Client: The target is a WYL domain-containing protein from Bacteroidota: MIALLTDAIQSQLLIEFEYDGGLRVVEPHCHGTSSKGNHVLRAYQVDGYSSTGKMGWKLYDVSKITSITVQEEKFLTLRPDYSRGDKGMVSIYHEL

The starting nanobody, numbered sequentially, is: EVQLVESGGGLVQAGGSLRLSCVASGINLERYAHAWYRQPPGNERDWVATINRYGTNYADSVKGRFTVSRDNAKNTLYLQMNSLEPEDTATYYCWDARHDIWGQGTLVTVSS

Predicted starting complex, target first:
């Protein structure tokens, strides 16, 4: 999982996965560990299920991600409000 | 090139209806999420509705009054707004989540 997410982030590839009973399509920007020790992914959701109905920034618990597929499609630019050094992470495996 | 163009805004009395259109070019509206946002005068842009592969979702303030839909043959996104209230006064924007592309906006003014 760590290597897969690092490669997707580094290559700026969209990823698709099941999370909380719904499919998500996201632009992965950063992953690391939270203060609780969970592996977390900061990504911008562009399609799929959302409990609020909104697309945009999400913080995913990687342990809840299943059926992950790295897509062929790239995202060429970073989202303008993205910042390195994610405040939700105490340690970062890889970030854009 | 990717472009979104909104139309259908105007002045309407409270209780009235309007249908907004967003014509897309350079993208396929069948793919990825698309949404309507609105910006009331002097305020931030607020989410209104989303359409994606799971269907549609609405902000609580517009549920039951607004309906988002799309016509794939015309590559056009619609927002049907019924039972309009003065608080619905805003510039309405359509948004393509995948490319982060916004339209120019269409002004809706609801008079009391």
């Amino acid at each position: 999982m760590i290597a897969l997410l690092t490669d997707a982030i580094q290559s700026q590839l969209l990823i698709e996965f099941e999370y909380d009973g719904g499919l998500r399509v996201v632009e992965p920007h950063c992953h690391g560990t939270s203060s609780k020790g969970n592996h977390v992914l900061r990504a911008y959701q562009v399609d799929g299920y959302s409990s609020t109905g909104k697309m945009g920034w999400k913080l995913y618990d990687v342990s809840k991600i299943t059926s992950i597929t790295v897509q062929e499609e790239k995202f060429l630019t970073l989202r303008p409000d993205y910042s390195r050094g994610d405040k939700g992470m105490v340690s970062i495996y890889h970030e854009l | 090139e990717v472009q979104l163009v909104e139309s259908g805004g105007g002045l309407v009395q409270a209780g009235g209806s309007l249908r907004l259109s967003c014509v897309a070019s350079g993208i396929n509206l069948e793919r990825y999420a698309h949404a309507w946002y609105r910006q009331p005068p002097g305020n931030e842009r607020d989410w209104v509705a989303t359409i994606n592969r799971y269907g549609t979702n609405y902000a609580d303030s517009v549920k039951g009054r607004f309906t988002v839909s799309r016509d794939n043959a015309k590559n056009t996104l619609y927002l049907q707004m019924n039972s309009l209230e003065p608080e619905d006064t805003a510039t309405y924007y359509c948004w393509d989540a995948r490319h982060d592309i916004w339209g120019q906006g269409t002004l809706v003014t609801v008079s009391s």

Consultant: All structures and outcomes here are computed predictions about the interface, not measurements.

Client: What does Y32N+N52Q+Y54M do to the binder? Y32 lies against target V46, D47 and E73, N52 hydrogen-bonds to target G48, and Y54 covers target L23, G48 and Y49.

Consultant: Predicted binding is essentially unchanged, so the start remains the working design. N32 grazes target D47, Q52 rests on G48, and M54 has no stable partner. A new hydrogen bond from binder R53 to target D47 may partly compensate.

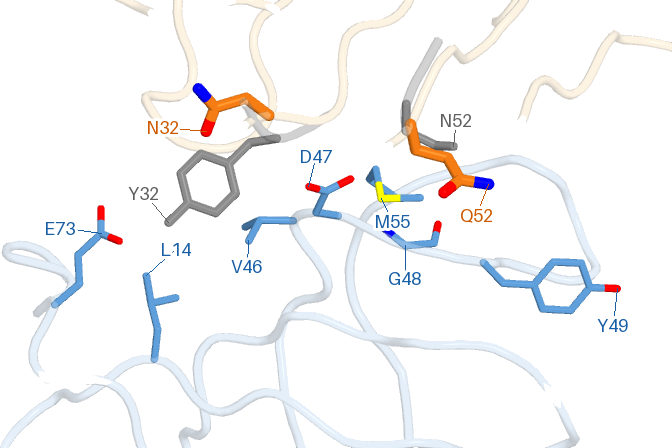
Y32N+N52Q near target V46, D47 and G48, with old side chains gray, new ones orange and target residues blue. Dashes in these pictures mark polar contacts in a single prediction; only those that persist from model to model count as bonds in the text.

Client: And Y32R+A97V? Y32 hydrogen-bonds to target D47 and E73, while A97 touches target V46 and M55.

Consultant: A predicted gain makes this the working design. R32 forms salt bridges with both acids and hydrogen-bonds to target Q71, while V97 keeps alanine's partners. Charge pairing or fuller hydrophobic packing could be responsible.

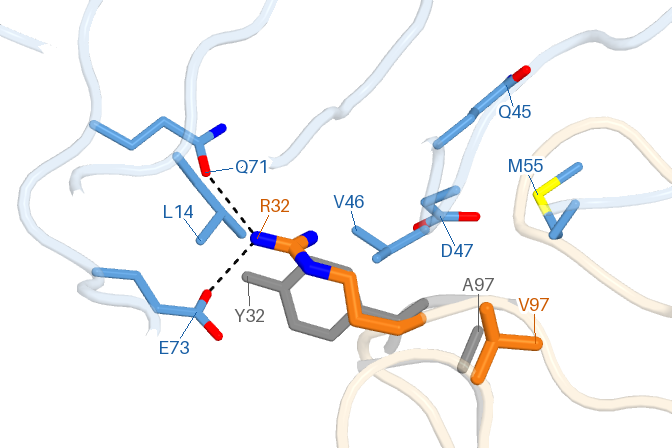
Y32R+A97V with target V46, D47, M55 and E73.

Client: What about D100P in CDR3? The aspartate only brushes target R79 and P80.

Consultant: It ranks far worse, with no reliable binding arrangement. Proline may distort the loop, and it removes a negative charge near target R79.

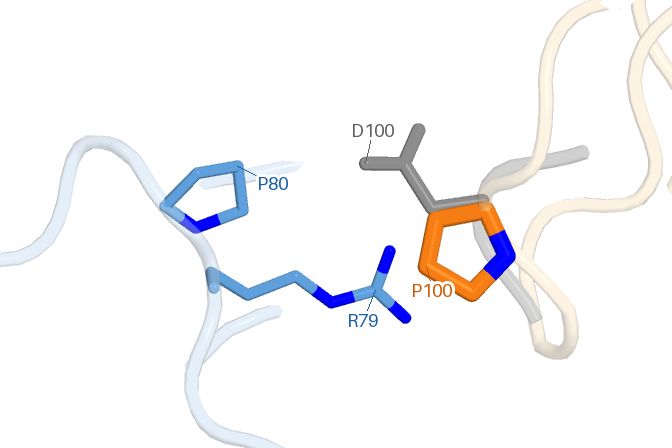
D100P beside target R79 and P80.

Client: R31L+R53D? These arginines form salt bridges with target E73 and E16, respectively.

Consultant: Predicted binding is reduced. L31 makes no lasting contact, D53 sits near target D47, and binder A33 loses its backbone bond to target V46. Lost bridges and repulsion between acids probably contribute.

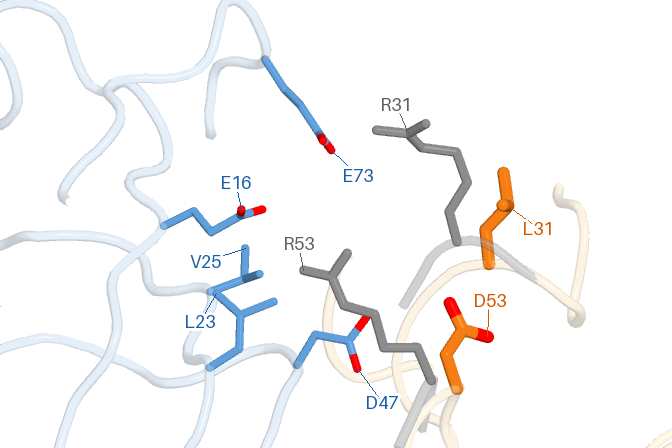
R31L+R53D with target E16, D47 and E73.

Client: How does R32Y+Y54I+V97M fare? On the target, R32 pairs with D47 and E73, Y54 covers L23 and G48, and V97 meets V46 and M55.

Consultant: The predicted loss is large, and the binder cannot be placed confidently. Methionine may be too long for position 97, but no mutation is isolated.

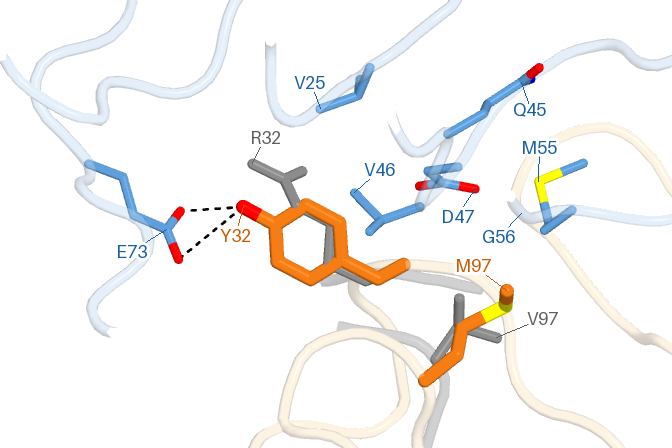
R32Y+V97M near target V46, D47 and M55.

Client: And T50I+R98I+D100E? T50 hydrogen-bonds to target G53, and D100 skims target R79. R98 lies along target L14, V46 and F75 and bridges to E27 and E73.

Consultant: This variant ranks far worse and yields no trustworthy complex. Removing both threonine's hydroxyl and arginine's salt bridges may cost too much.

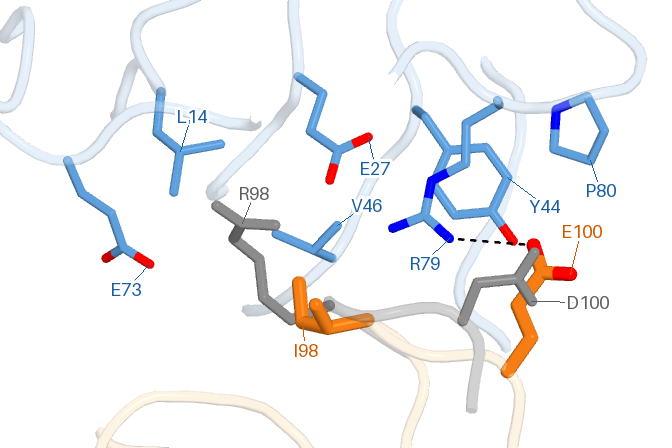
R98I+D100E with target E27, E73 and R79.

Client: What if R98Y alone replaces that arginine, with its packing and salt bridges?

Consultant: The modelled interface deteriorates. Y98 touches target L14 and V46 and hydrogen-bonds to E73, but lacks the bridges and the F75 contact. Its ring apparently does not repay those losses.

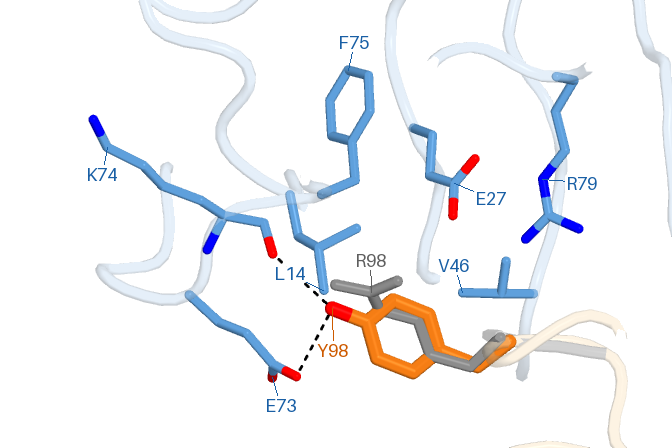
R98Y among target L14, E27, E73 and F75.

Client: V97I adds one carbon where valine meets target V46 and M55. What follows?

Consultant: A predicted loss. I97 keeps the same partners, but binder A33 loses its backbone bond to target V46. The extra bulk may nudge the chains apart.

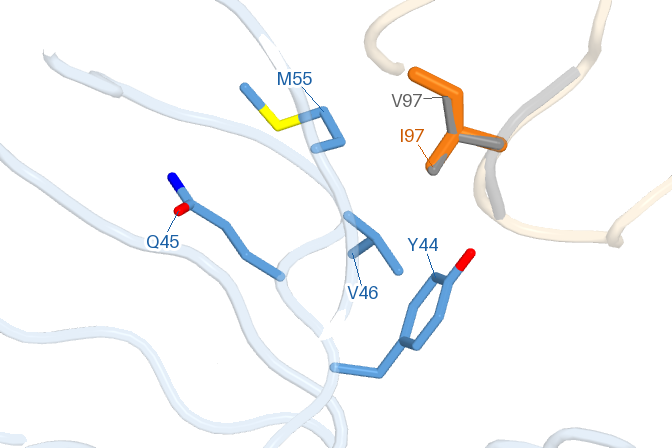
V97I beside target V46 and M55.

Client: And V97W, at that same contact with target V46 and M55?

Consultant: Predicted binding is sharply reduced, and no dependable placement emerges. Tryptophan is probably too large for the space.

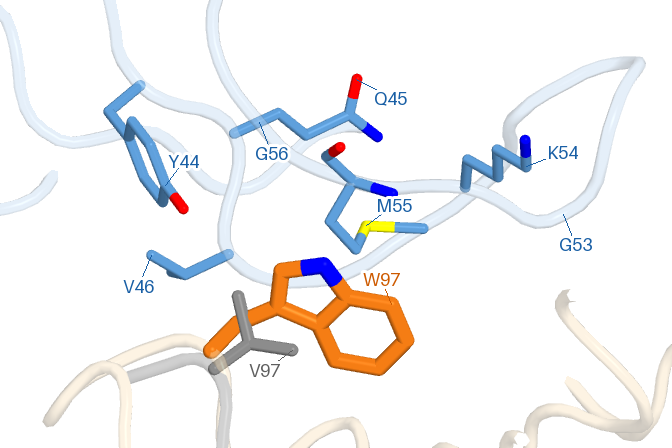
V97W near target Y44, V46 and M55.

Client: What of A33N+T50L+R53H? A33 pairs backbone to backbone with target V46 and touches M55, T50 bonds to target G53, and R53 bridges to target E16.

Consultant: It ranks far worse, leaving the binding geometry uncertain. Crowding at 33 or 50 is plausible, as is the loss of polar contacts.

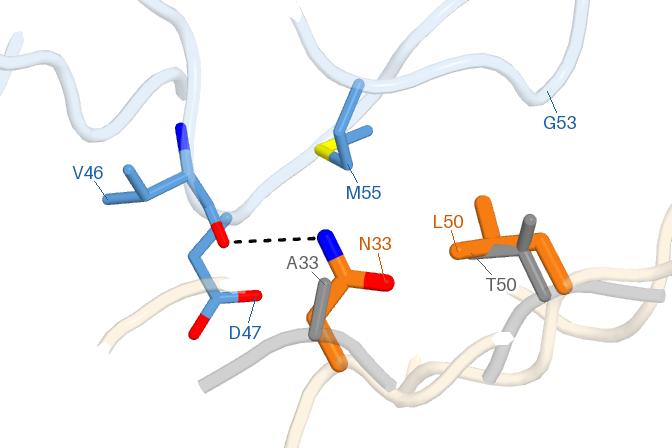
A33N+T50L with target V46, G53 and M55.

Client: L29I+R32Y+N57D? L29 has no stable target partner, R32 pairs with target D47 and E73, and N57 rests against target G53.

Consultant: The modelled interface improves, and this becomes the working design. Y32 spreads over target L14, V46, D47 and E73, hydrogen-bonding to both acids. I29 still lacks a steady contact, and D57 still meets target G53. Broader packing by tyrosine may help, but the credit cannot be divided.

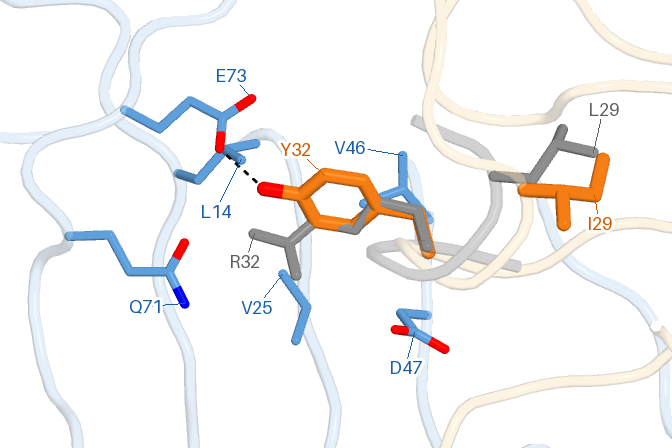
L29I+R32Y with target L14, V46, D47 and E73.

Client: What does R98F do? Arginine still lies along target L14, V46 and F75, bridging to E27 and E73.

Consultant: Predicted binding is improved, so the working design takes F98. The ring contacts target L14, V46, E73 and F75, and the backbone bond to R79 remains. This largely hydrophobic patch seems to suit a nonpolar ring, even without salt bridges. Tyrosine's hydroxyl may explain its different result, although that variant also differs at 29, 32 and 57.

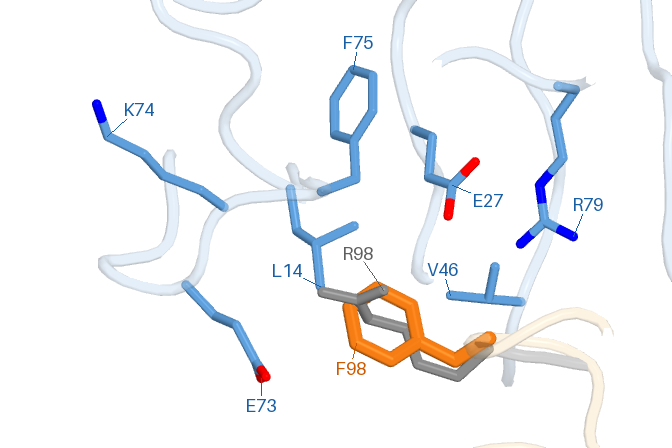
R98F among target L14, V46, E73 and F75.

Client: And N52G+Y54D+V97P? On the target, N52 bonds to G48, Y54 covers L23, G48 and Y49, and V97 meets V46 and M55.

Consultant: A large predicted loss results. G52 merely grazes target D47, D54 bonds to target Y49 but leaves L23, and P97 leaves target V46. Binder F98 also loses target F75, and D100 its salt bridge, suggesting that CDR3 shifts.

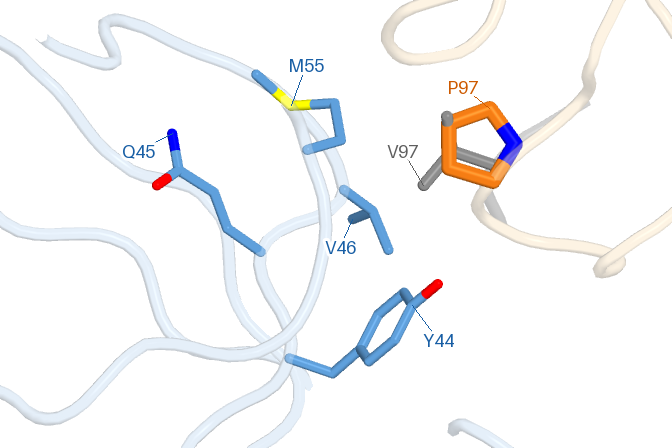
V97P near target V46 and M55.

Client: T50H? Threonine bonds to the backbone of target G53 and touches M55.

Consultant: That ranks far worse, without a credible docked arrangement. Histidine probably cannot fit where the small hydroxyl reaches the target backbone.

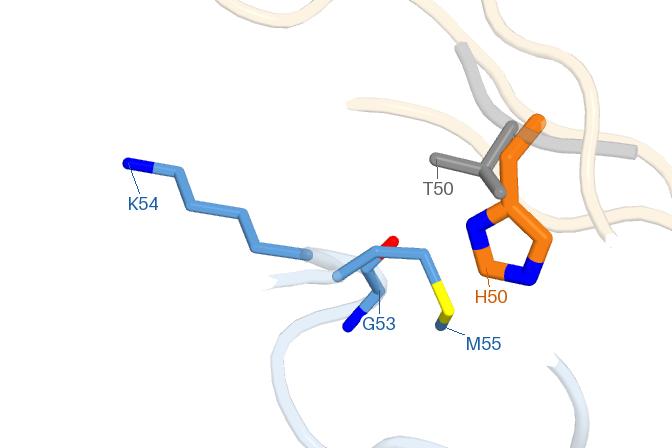
T50H beside target G53, K54 and M55.

Client: How about A33S+V97I? Both existing residues contact target V46 and M55.

Consultant: The modelled interface deteriorates markedly. S33 adds hydrogen bonds to target V46 and D47, and I97 keeps its partners. However, binder Y32 loses target V46, and binder R53 loses target L23 and D47. Added bulk may displace these neighbours, outweighing the new bonds.

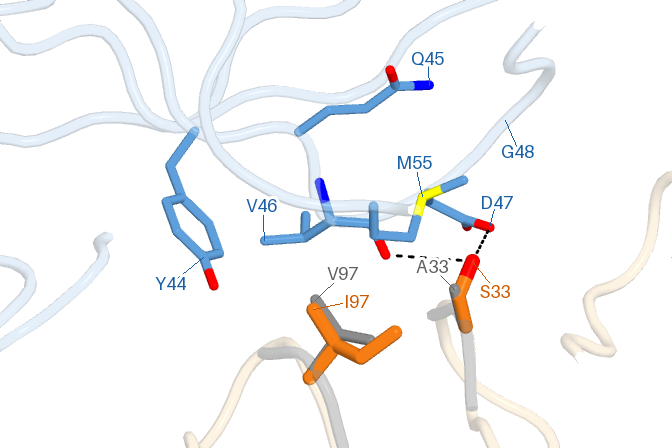
A33S+V97I with target V46, D47 and M55.

Client: Y32Q+A33D+N52F? On the target, Y32 spans L14, V25, V46, D47 and E73, A33 pairs with V46, and N52 bonds to G48.

Consultant: Predicted binding falls steeply, and the binder's position is unresolved. Losing the tyrosine ring, placing an acid near target D47 and enlarging residue 52 could each contribute.

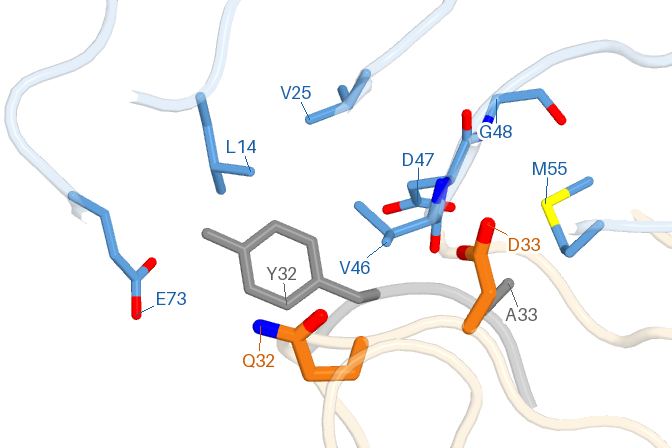
Y32Q+A33D overlaid on the working design's pose, near target V46, D47 and E73.

Client: What about D100E? Aspartate now forms a salt bridge with target R79.

Consultant: It ranks worse. E100 keeps the bridge, and binder N52 gains packing against target G48, so the contacts do not explain the loss.

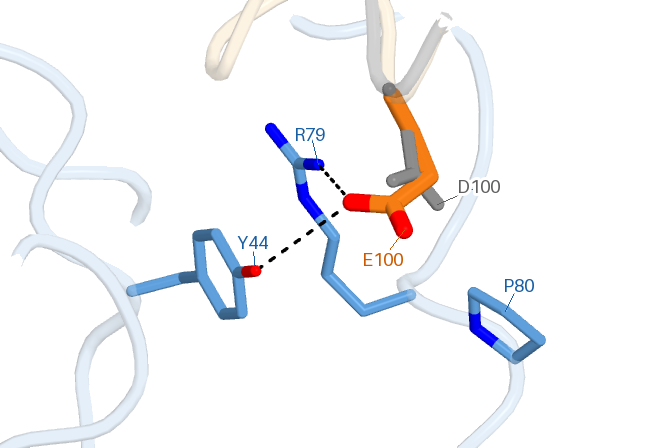
D100E near target Y44, R79 and P80.

Client: And D57Y+D100G? D57 touches target G53, while D100 pairs with target R79.

Consultant: This brings a large predicted loss. Y57 still meets target G53, but G100 hardly reaches R79, and binder W95 loses target Y44. The missing bridge and a looser loop are plausible causes, though Y57 may share the blame.

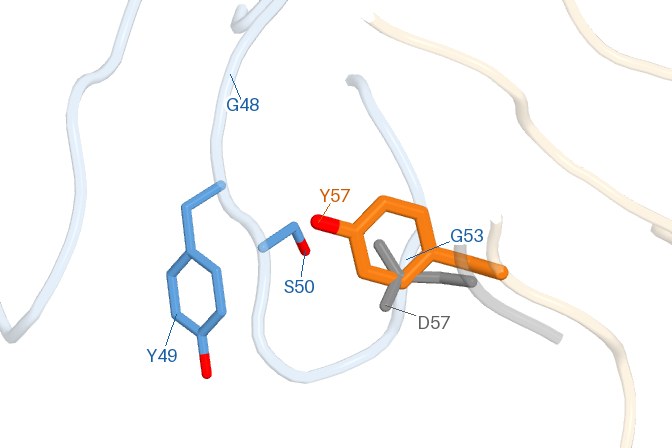
D57Y beside target Y49, S50 and G53.

Client: A33H+Y54D? A33 sits against target V46 and M55, and Y54 against target L23, G48 and Y49.

Consultant: The variant ranks far worse, with no convincing complex. Histidine may obstruct the close backbone pairing, while aspartate gives up an aromatic surface.

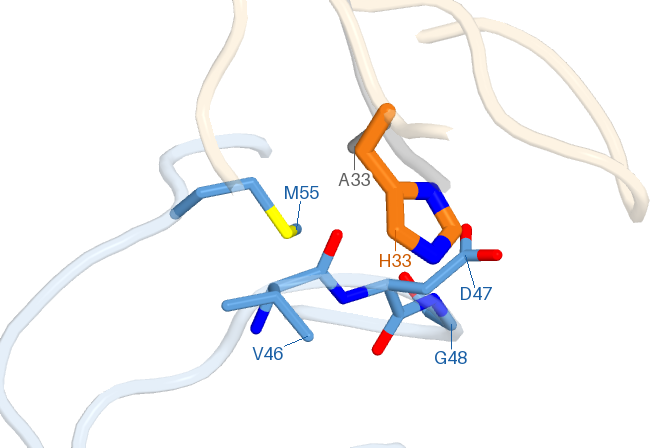
A33H overlaid on the working design's pose, near target V46, D47 and M55.

Client: Which design is best overall?

Consultant: The one carrying L29I+N57D+A97V+R98F, with position 32 back to tyrosine. It ranks far better than the start and has a confidently predicted interface: EVQLVESGGGLVQAGGSLRLSCVASGINIERYAHAWYRQPPGNERDWVATINRYGTDYADSVKGRFTVSRDNAKNTLYLQMNSLEPEDTATYYCWDVFHDIWGQGTLVTVSS

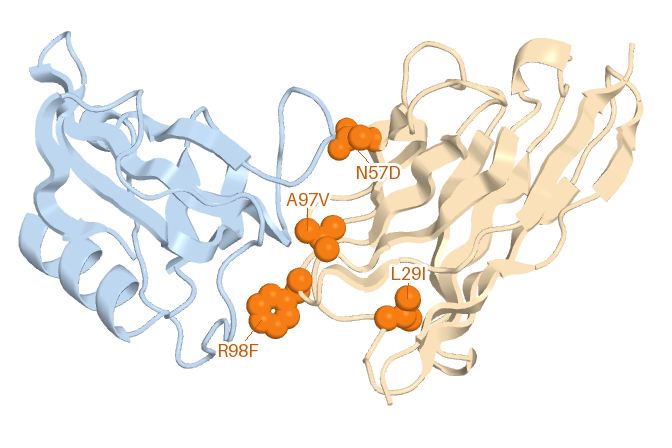
The final complex, with the target pale blue, the binder pale orange and side chains that differ from the start as orange spheres.

Client: What does this target want from a binder?

Consultant: The predictions favor closely fitted hydrophobic contact around target L14, V46, M55 and F75. On the binder, that means phenylalanine at 98, valine rather than anything larger at 97, and alanine at 33, where the backbones pair. Tyrosine at 32 extends this surface, though arginine is also accommodated.

Around that core, they favor keeping binder T50 and N52 for hydrogen bonds to the target backbone, and Y54 over target L23, though 52 and 54 tolerate some change. Binder R31, R53 and D100 complement the charges of target E73, E16 and R79, respectively.

They argue against bulk at binder positions 33, 50 and 97, acids close to target D47, and replacing D100, even with glutamate. Extra hydrogen bonds offer no assured predicted gain when neighbouring packing is lost.